# Mutating a minibinder against a secreted Streptomyces protein/lipoprotein

Target sequence: MSADEAQARKAVIAAYQSMADEQAKAYAKSSLAGSDITKYATGKALRDVKDAVFVNMQNGIVVKGEPKVIAAEDDVTLDTTSKPQRASLQVCFDTNTWKPVDKKTGKSVAPPNQVKRYTITANLQQQRSRWLVTDEKADKEKTC

Starting binder: MKKKSKKASKKAVKKAVKEIESVAEKSGGDEAKVRAAFIKIVKKANFSKEDNREVFENFQPYLF

In silico complex, binder last:
Amino acid sequence: MSADEAQARKAVIAAYQSMADEQAKAYAKSSLAGSDITKYATGKALRDVKDAVFVNMQNGIVVKGEPKVIAAEDDVTLDTTSKPQRASLQVCFDTNTWKPVDKKTGKSVAPPNQVKRYTITANLQQQRSRWLVTDEKADKEKTC
Amino acid sequence: MKKKSKKASKKAVKKAVKEIESVAEKSGGDEAKVRAAFIKIVKKANFSKEDNREVFENFQPYLF
């Protein structure tokens, strides 16, 4: 693996981690006010976050803590021939420390038998030297 | 606190729940699609906060 490929793979993982961090901040207050999420997400990925924040706000739900994102450079697939350049990333998404609660009561709203650690496949594009997540898909049957 | 919404009939709330459940079943429980269906109903039906919460509670387990 070339130094340039290794750097790109690290940048892809860092962009996904940054999106997850902004998502956790927004979910903690069920608001995107002051959020930097648009630096790290676009397209369907951004729309899905906006929808989730809106639904949680409407229903008095906040999510405490943050998820853990587990990924290695080998989990990145680069497509440097496309314009813009593209990548896919497979992460293990661990929600054991990311707990939805009713804002007023503090009571958990997680379903019984919730799958808490599962695979997400994310697609990214590079725009102006920055990687942005364009869409992602969770597969809760593919635990990790 | 008071909104320009009106209390819906039980029939309208049940219809909204069935529409969202159909989306959940057809999508295999895809959270993004369930959320989008809920948002569409909330914005179109102009339900009260209490009626929207009743709709939400019927599909909350699909979202987490």

All structures here are modelled, and every effect on binding is a prediction rather than a measurement.

## A32->K and R35->S

If A32->K and R35->S were the only differences from the parent sequence (the best binder so far), would predicted binding remain the same?

Result: No, it would fall sharply. In the binder's second helix, A32 grazes target K44 and D48, while R35 rests against target D51, A52 and V55. The variant cannot be placed reliably, so its contacts offer no explanation.

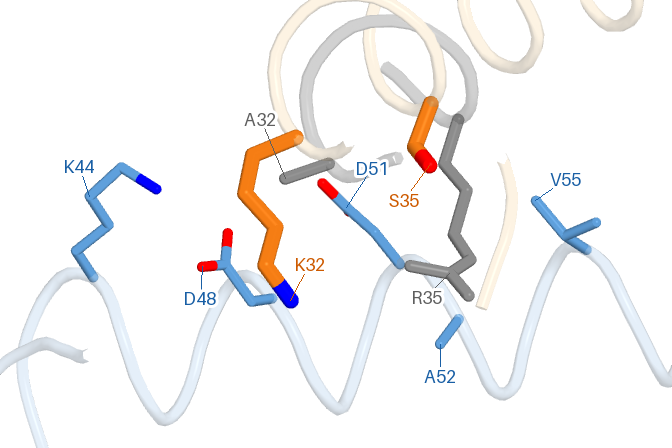
A32->K and R35->S near target K44, D48, D51, A52 and V55, with old side chains gray, new ones orange and target residues blue. Only one of the repeated predictions is pictured each time, with dashes for its possible hydrogen bonds; the text goes by what most predictions agree on, which may be fewer bonds.

## F38->Y and F64->Y

With F38->Y and F64->Y, would you expect a stronger or weaker binder?

Result: Stronger, by prediction. In helix 2, Y38 still touches target V55 and adds a hydrogen bond to N59. At the binder's tail, Y64 keeps target I61, P100, V109 and a backbone hydrogen bond to Q114, gives up P111 and K140, and hydrogen-bonds to N56. Tyrosine probably suits both sites by pairing a ring for nonpolar surface with a hydroxyl for asparagine. This variant becomes the parent sequence.

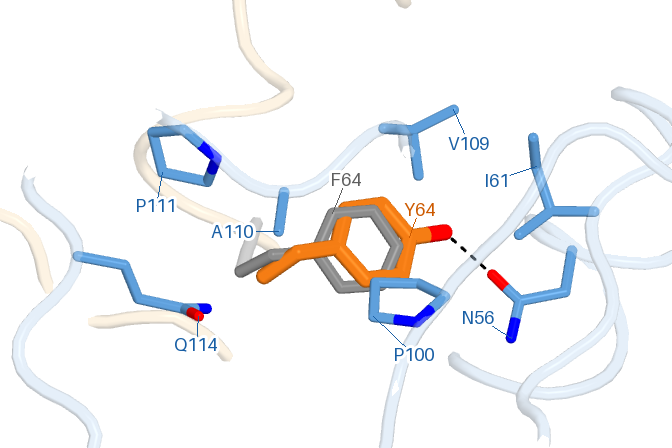
F64->Y among target N56, I61, P100, V109, P111 and Q114.

## A36->S and F59->T

For predicted binding, is the A36->S and F59->T variant an upgrade or a downgrade?

Result: An upgrade. Binder position 36 only brushes target D51 either way, and position 59, in helix 3, has no lasting target contact. Elsewhere, binder A32 settles against target D48 and binder R53 stops leaning on target N59. These contacts do not clearly explain the gain. Both mutations join the parent sequence.

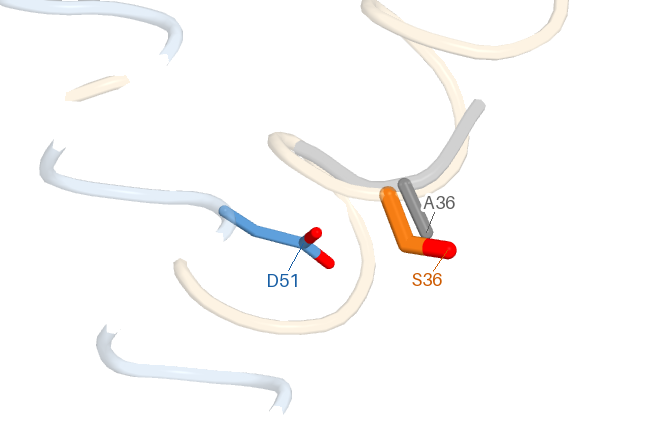
A36->S beside target D51.

## K43->R and F56->L

Is modelled binding preserved with K43->R and F56->L?

Result: No, it is reduced. Binder position 43 touches target F54 as either lysine or arginine. In helix 3, F56 spans target V55, N59 and I61, but leucine reaches only N59, and binder Y64 loses target I61 and V109. The smaller side chain may leave this patch underfilled. The parent sequence stays.

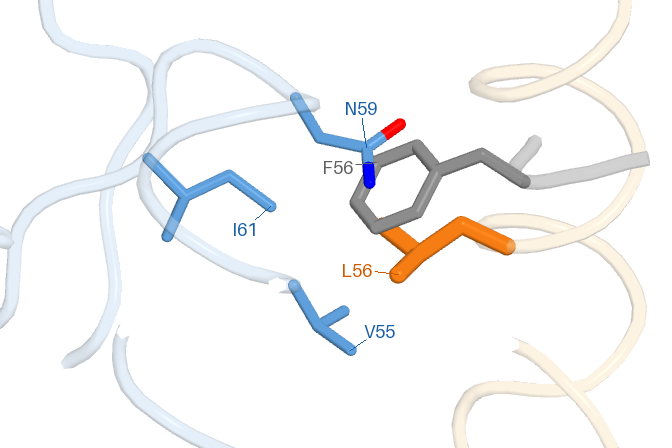
F56->L beside target V55, N59 and I61.

## R35->F and K43->T

How would you characterise the computed effect of R35->F and K43->T on binding?

Result: Strongly unfavourable, so neither is kept. Binder F35 covers target A52 and V55 as arginine does, but has no positive charge to complement the acidic surface nearby. The short T43 no longer holds target F54, and binder Y64 loses target I61. Either mutation could be responsible.

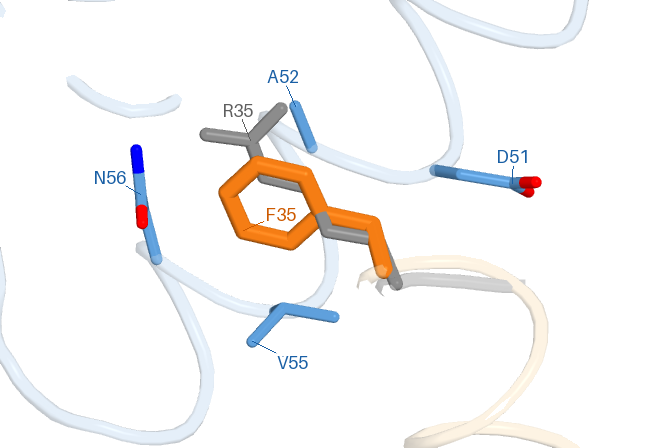
R35->F near target D51, A52, V55 and N56.

## R35->K and Y64->F

If only R35->K and Y64->F were made, would predicted binding stay the same?

Result: No, it would drop steeply. Binder K35 retains the charge and the contacts with target A52 and V55. F64 loses the hydrogen bond to target N56, along with I61 and V109, and regains P111 and K140. The missing hydroxyl is a plausible cause, though lysine may contribute. Both are discarded.

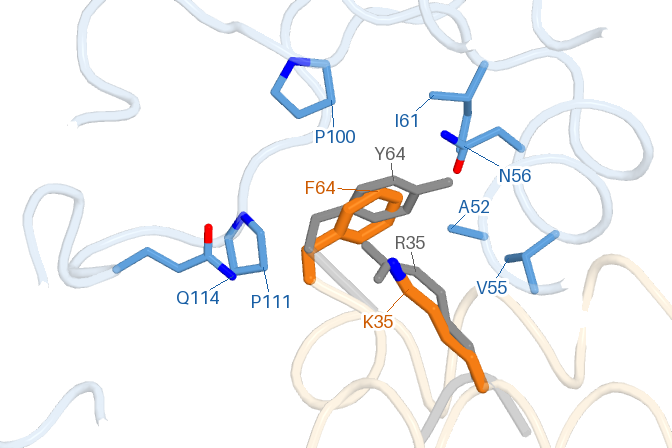
Y64->F and R35->K with target A52, V55, N56, I61, P100, P111 and Q114.

## Q60->H and L63->Y

Would you expect Q60->H and L63->Y to give a stronger or weaker binder?

Result: Much weaker in the model, and neither is kept. In helix 3, H60 loses glutamine's contact with target V109, while Y63 meets target P111 where leucine only skims V55. The binder shifts, and its Y64 trades target I61, V109 and Q114 for W98. The new rings may dislodge the tail.

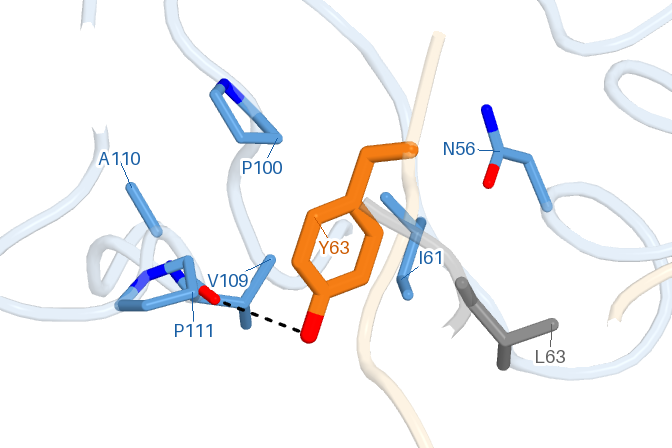
L63->Y near target I61, P100, V109 and P111, with the old binder laid onto the new pose.

## R53->K and F56->Y

Is the R53->K and F56->Y variant a predicted upgrade or downgrade?

Result: A large downgrade. In helix 3, K53 keeps the salt bridge to target D102 but loses arginine's hydrogen bond to the N59 backbone. Y56 touches the same residues as phenylalanine, yet binder Q60 moves from target V109 to P111, and binder Y64 loses I61 and P100. The added hydroxyl may unsettle its neighbours. The parent sequence is unchanged.

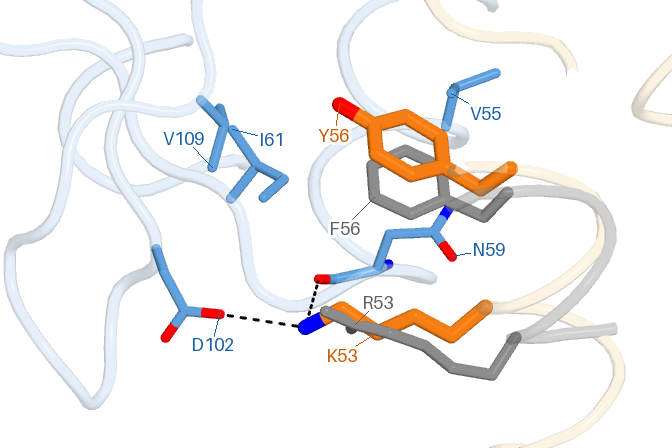
F56->Y and R53->K with target V55, N59, I61, D102 and V109.

## S36->L and Y64->F

Does predicted binding survive S36->L and Y64->F?

Result: No, it is greatly reduced, and both are dropped. Binder L36, like serine, hardly reaches target D51. F64 again gives up target N56 and I61, while binder R35 and K43 lose target V55 and F54 respectively. A second setback with F64 suggests that the hydroxyl matters, although neither variant isolates it.

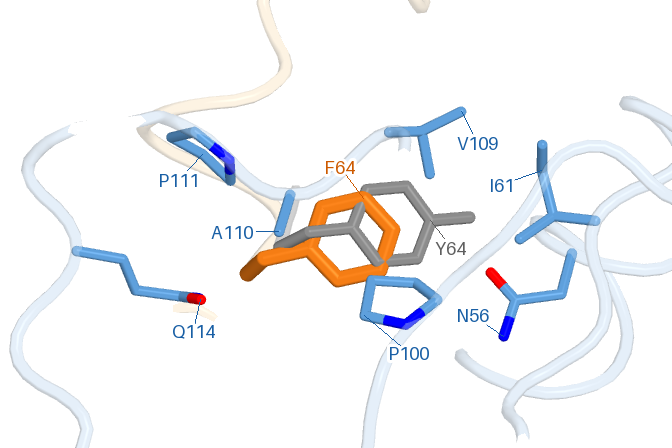
Y64->F among target N56, I61, P100, V109, P111 and Q114.

## I39->H and Y64->H

What effect are I39->H and Y64->H predicted to have on binding?

Result: A very unfavourable one. In helix 2, I39 lies across target D51, F54 and V55, whereas histidine keeps only F54. The binder repositions, and H64 leaves tyrosine's site to touch target F93 and hydrogen-bond to E136. Histidine may be too polar for these largely nonpolar contacts. Neither is carried forward.

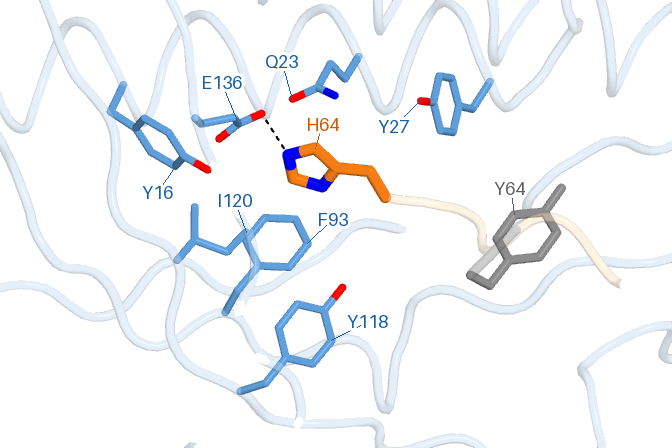
Y64->H near target F93, Y118, I120 and E136, with the old binder laid onto the new pose.

## D30->W and Y38->F

If D30->W and Y38->F were the only changes, would computed binding hold steady?

Result: No, it would decrease. In a binder loop, W30 replaces the salt bridge to target K137 with packing against E136, K137 and A138. F38 loses the hydrogen bond to target N59 and nearly leaves V55. New hydrogen bonds elsewhere, to target D51, Q114 and K140, apparently do not compensate. The parent sequence stands.

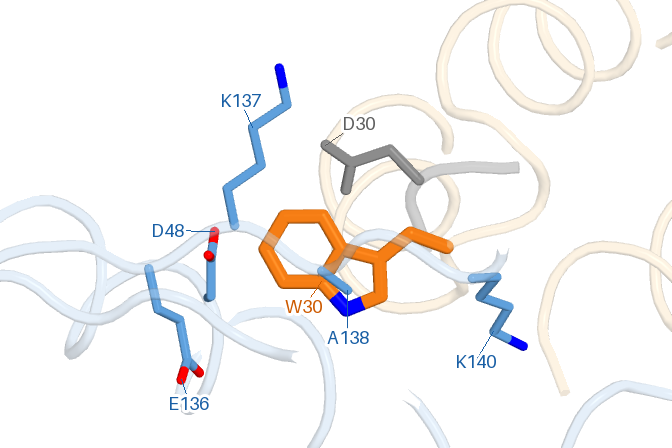
D30->W beside target E136, K137, A138 and K140.

## D30->F and Q60->D

With D30->F and Q60->D, is the modelled binder stronger or weaker?

Result: Far weaker, with no trustworthy placement on the target. Binder F30 cannot form aspartate's salt bridge to target K137, and D60 puts a charge where glutamine meets the nonpolar target V109. Both explanations are conjecture, and neither mutation is kept.

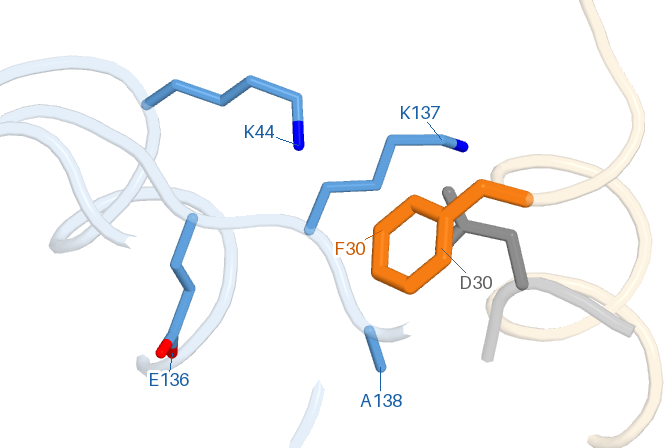
D30->F near target K44, E136, K137 and A138, with the variant laid onto the earlier design's pose.

## D30->E and R35->F

For predicted binding, do D30->E and R35->F amount to an upgrade or a downgrade?

Result: A steep downgrade. The longer binder E30 pairs with target K44 instead of K137. F35 again keeps target A52 and V55, while binder K43 loses target F54. Keeping a negative charge evidently does not guarantee the same salt bridge, though losing arginine may matter as much. Both are set aside.

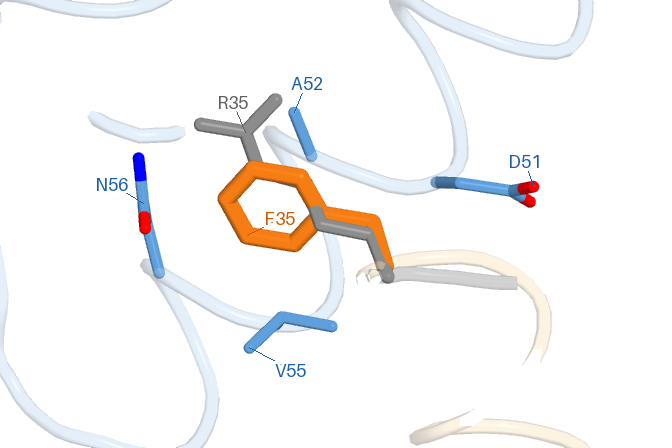
R35->F beside target D51, A52, V55 and N56.

## R35->V and I39->Y

Is predicted binding preserved in the R35->V and I39->Y variant?

Result: No, it falls a long way. Binder V35 touches target D51 and A52, and Y39 touches D51 and F54, so both lose V55. Binder S36 gains a hydrogen bond to target D51, but A32 and K43 lose their contacts. Shrinking one side chain while enlarging another may seat helix 2 poorly. Neither is kept.

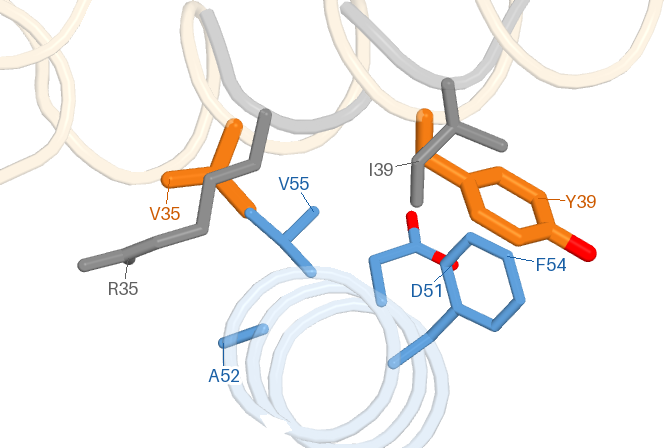
I39->Y and R35->V against target D51, A52, F54 and V55.

## F56->Y and P61->L

How would you describe the modelled effect of F56->Y and P61->L on binding?

Result: Highly unfavourable. Binder Y56 retains target V55, N59 and I61, and L61, in helix 3, meets target P111 more fully than proline does. However, binder Q60 again swaps target V109 for P111, and Y64 loses packing against target N56. The repeated Q60 shift hints that tyrosine at 56 disturbs this region. The parent sequence remains.

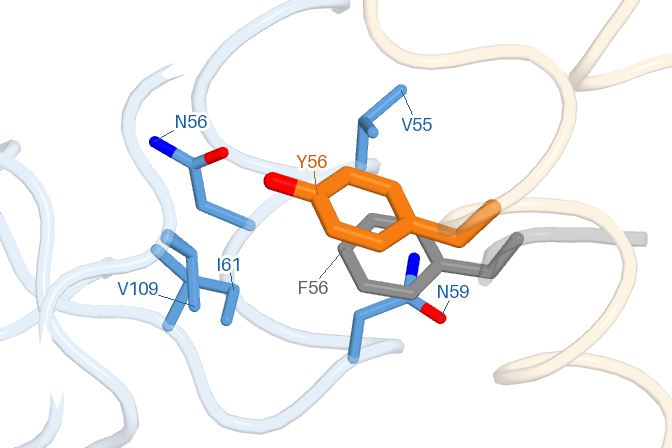
F56->Y among target V55, N56, N59, I61 and V109.

## A32->M and R35->W

If A32->M and R35->W alone were introduced, would predicted binding be unchanged?

Result: No, it would decline severely, so both are rejected. Binder A32 sits against target D48, and R35 against A52 and V55. Bulkier residues may crowd this face of helix 2, but the model finds no dependable complex to confirm that.

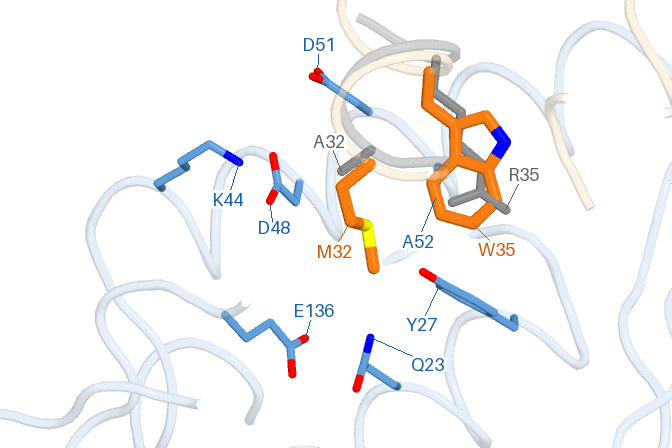
R35->W and A32->M near target K44, D48, D51 and A52.

## I39->V and R53->K

Would you expect a stronger or weaker binder from I39->V and R53->K?

Result: Stronger, as modelled. Binder V39 keeps target D51 and F54 but releases V55. K53 loses arginine's salt bridge to target D102 and its hydrogen bond to the N59 backbone. Lost contacts do not explain the gain, though the smaller valine may let helix 2 sit more comfortably. K53 also appears in the much poorer Y56 variant, so its own effect is unclear. Both mutations are kept.

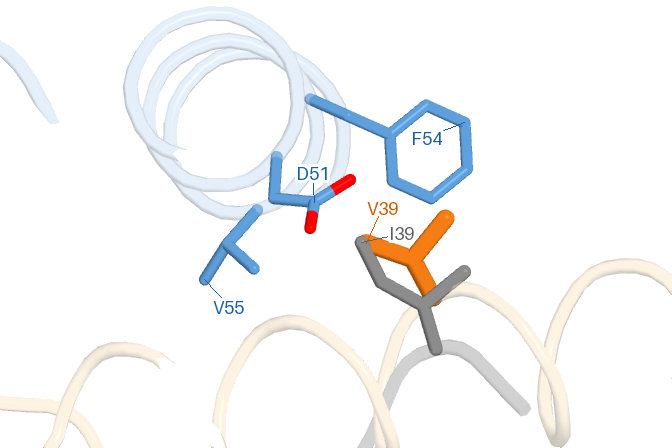
I39->V beside target D51, F54 and V55.

## The resulting binder

That last variant is the best overall, with a confidently modelled interface and far better predicted binding than the start. It carries A36->S, F38->Y, I39->V, R53->K, F59->T and F64->Y.

Final binder: MKKKSKKASKKAVKKAVKEIESVAEKSGGDEAKVRSAYVKIVKKANFSKEDNKEVFENTQPYLY

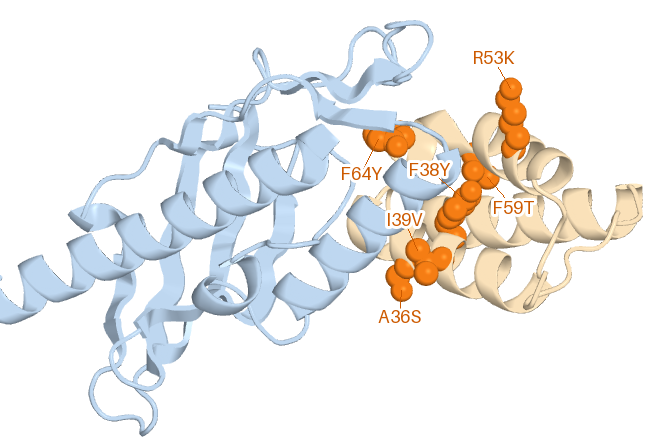
The final complex, with the target pale blue, the binder pale orange and side chains that differ from the start as orange spheres.

## What this target wants from a binder

The predictions favour a binder that covers the target helix around F54 and V55 and the adjoining I61, P100 and V109 patch. Tyrosines at binder positions 38 and 64 combine packing with hydrogen bonds to target N59 and N56 respectively. Binder F56 spans target V55, N59 and I61, while Q60 touches target V109 and hydrogen-bonds to its backbone.

Along helix 2, the models favour small A32, arginine at 35, a compact aliphatic residue at 39 and the long K43 reaching target F54. Acidic binder D30 and E31 pair with target K137 and K140.

Because mutations come in pairs, individual blame is uncertain. Still, the predictions argue against replacing binder D30, R35, F56 or Q60, enlarging position 32, putting a ring at 39, or removing either tyrosine hydroxyl.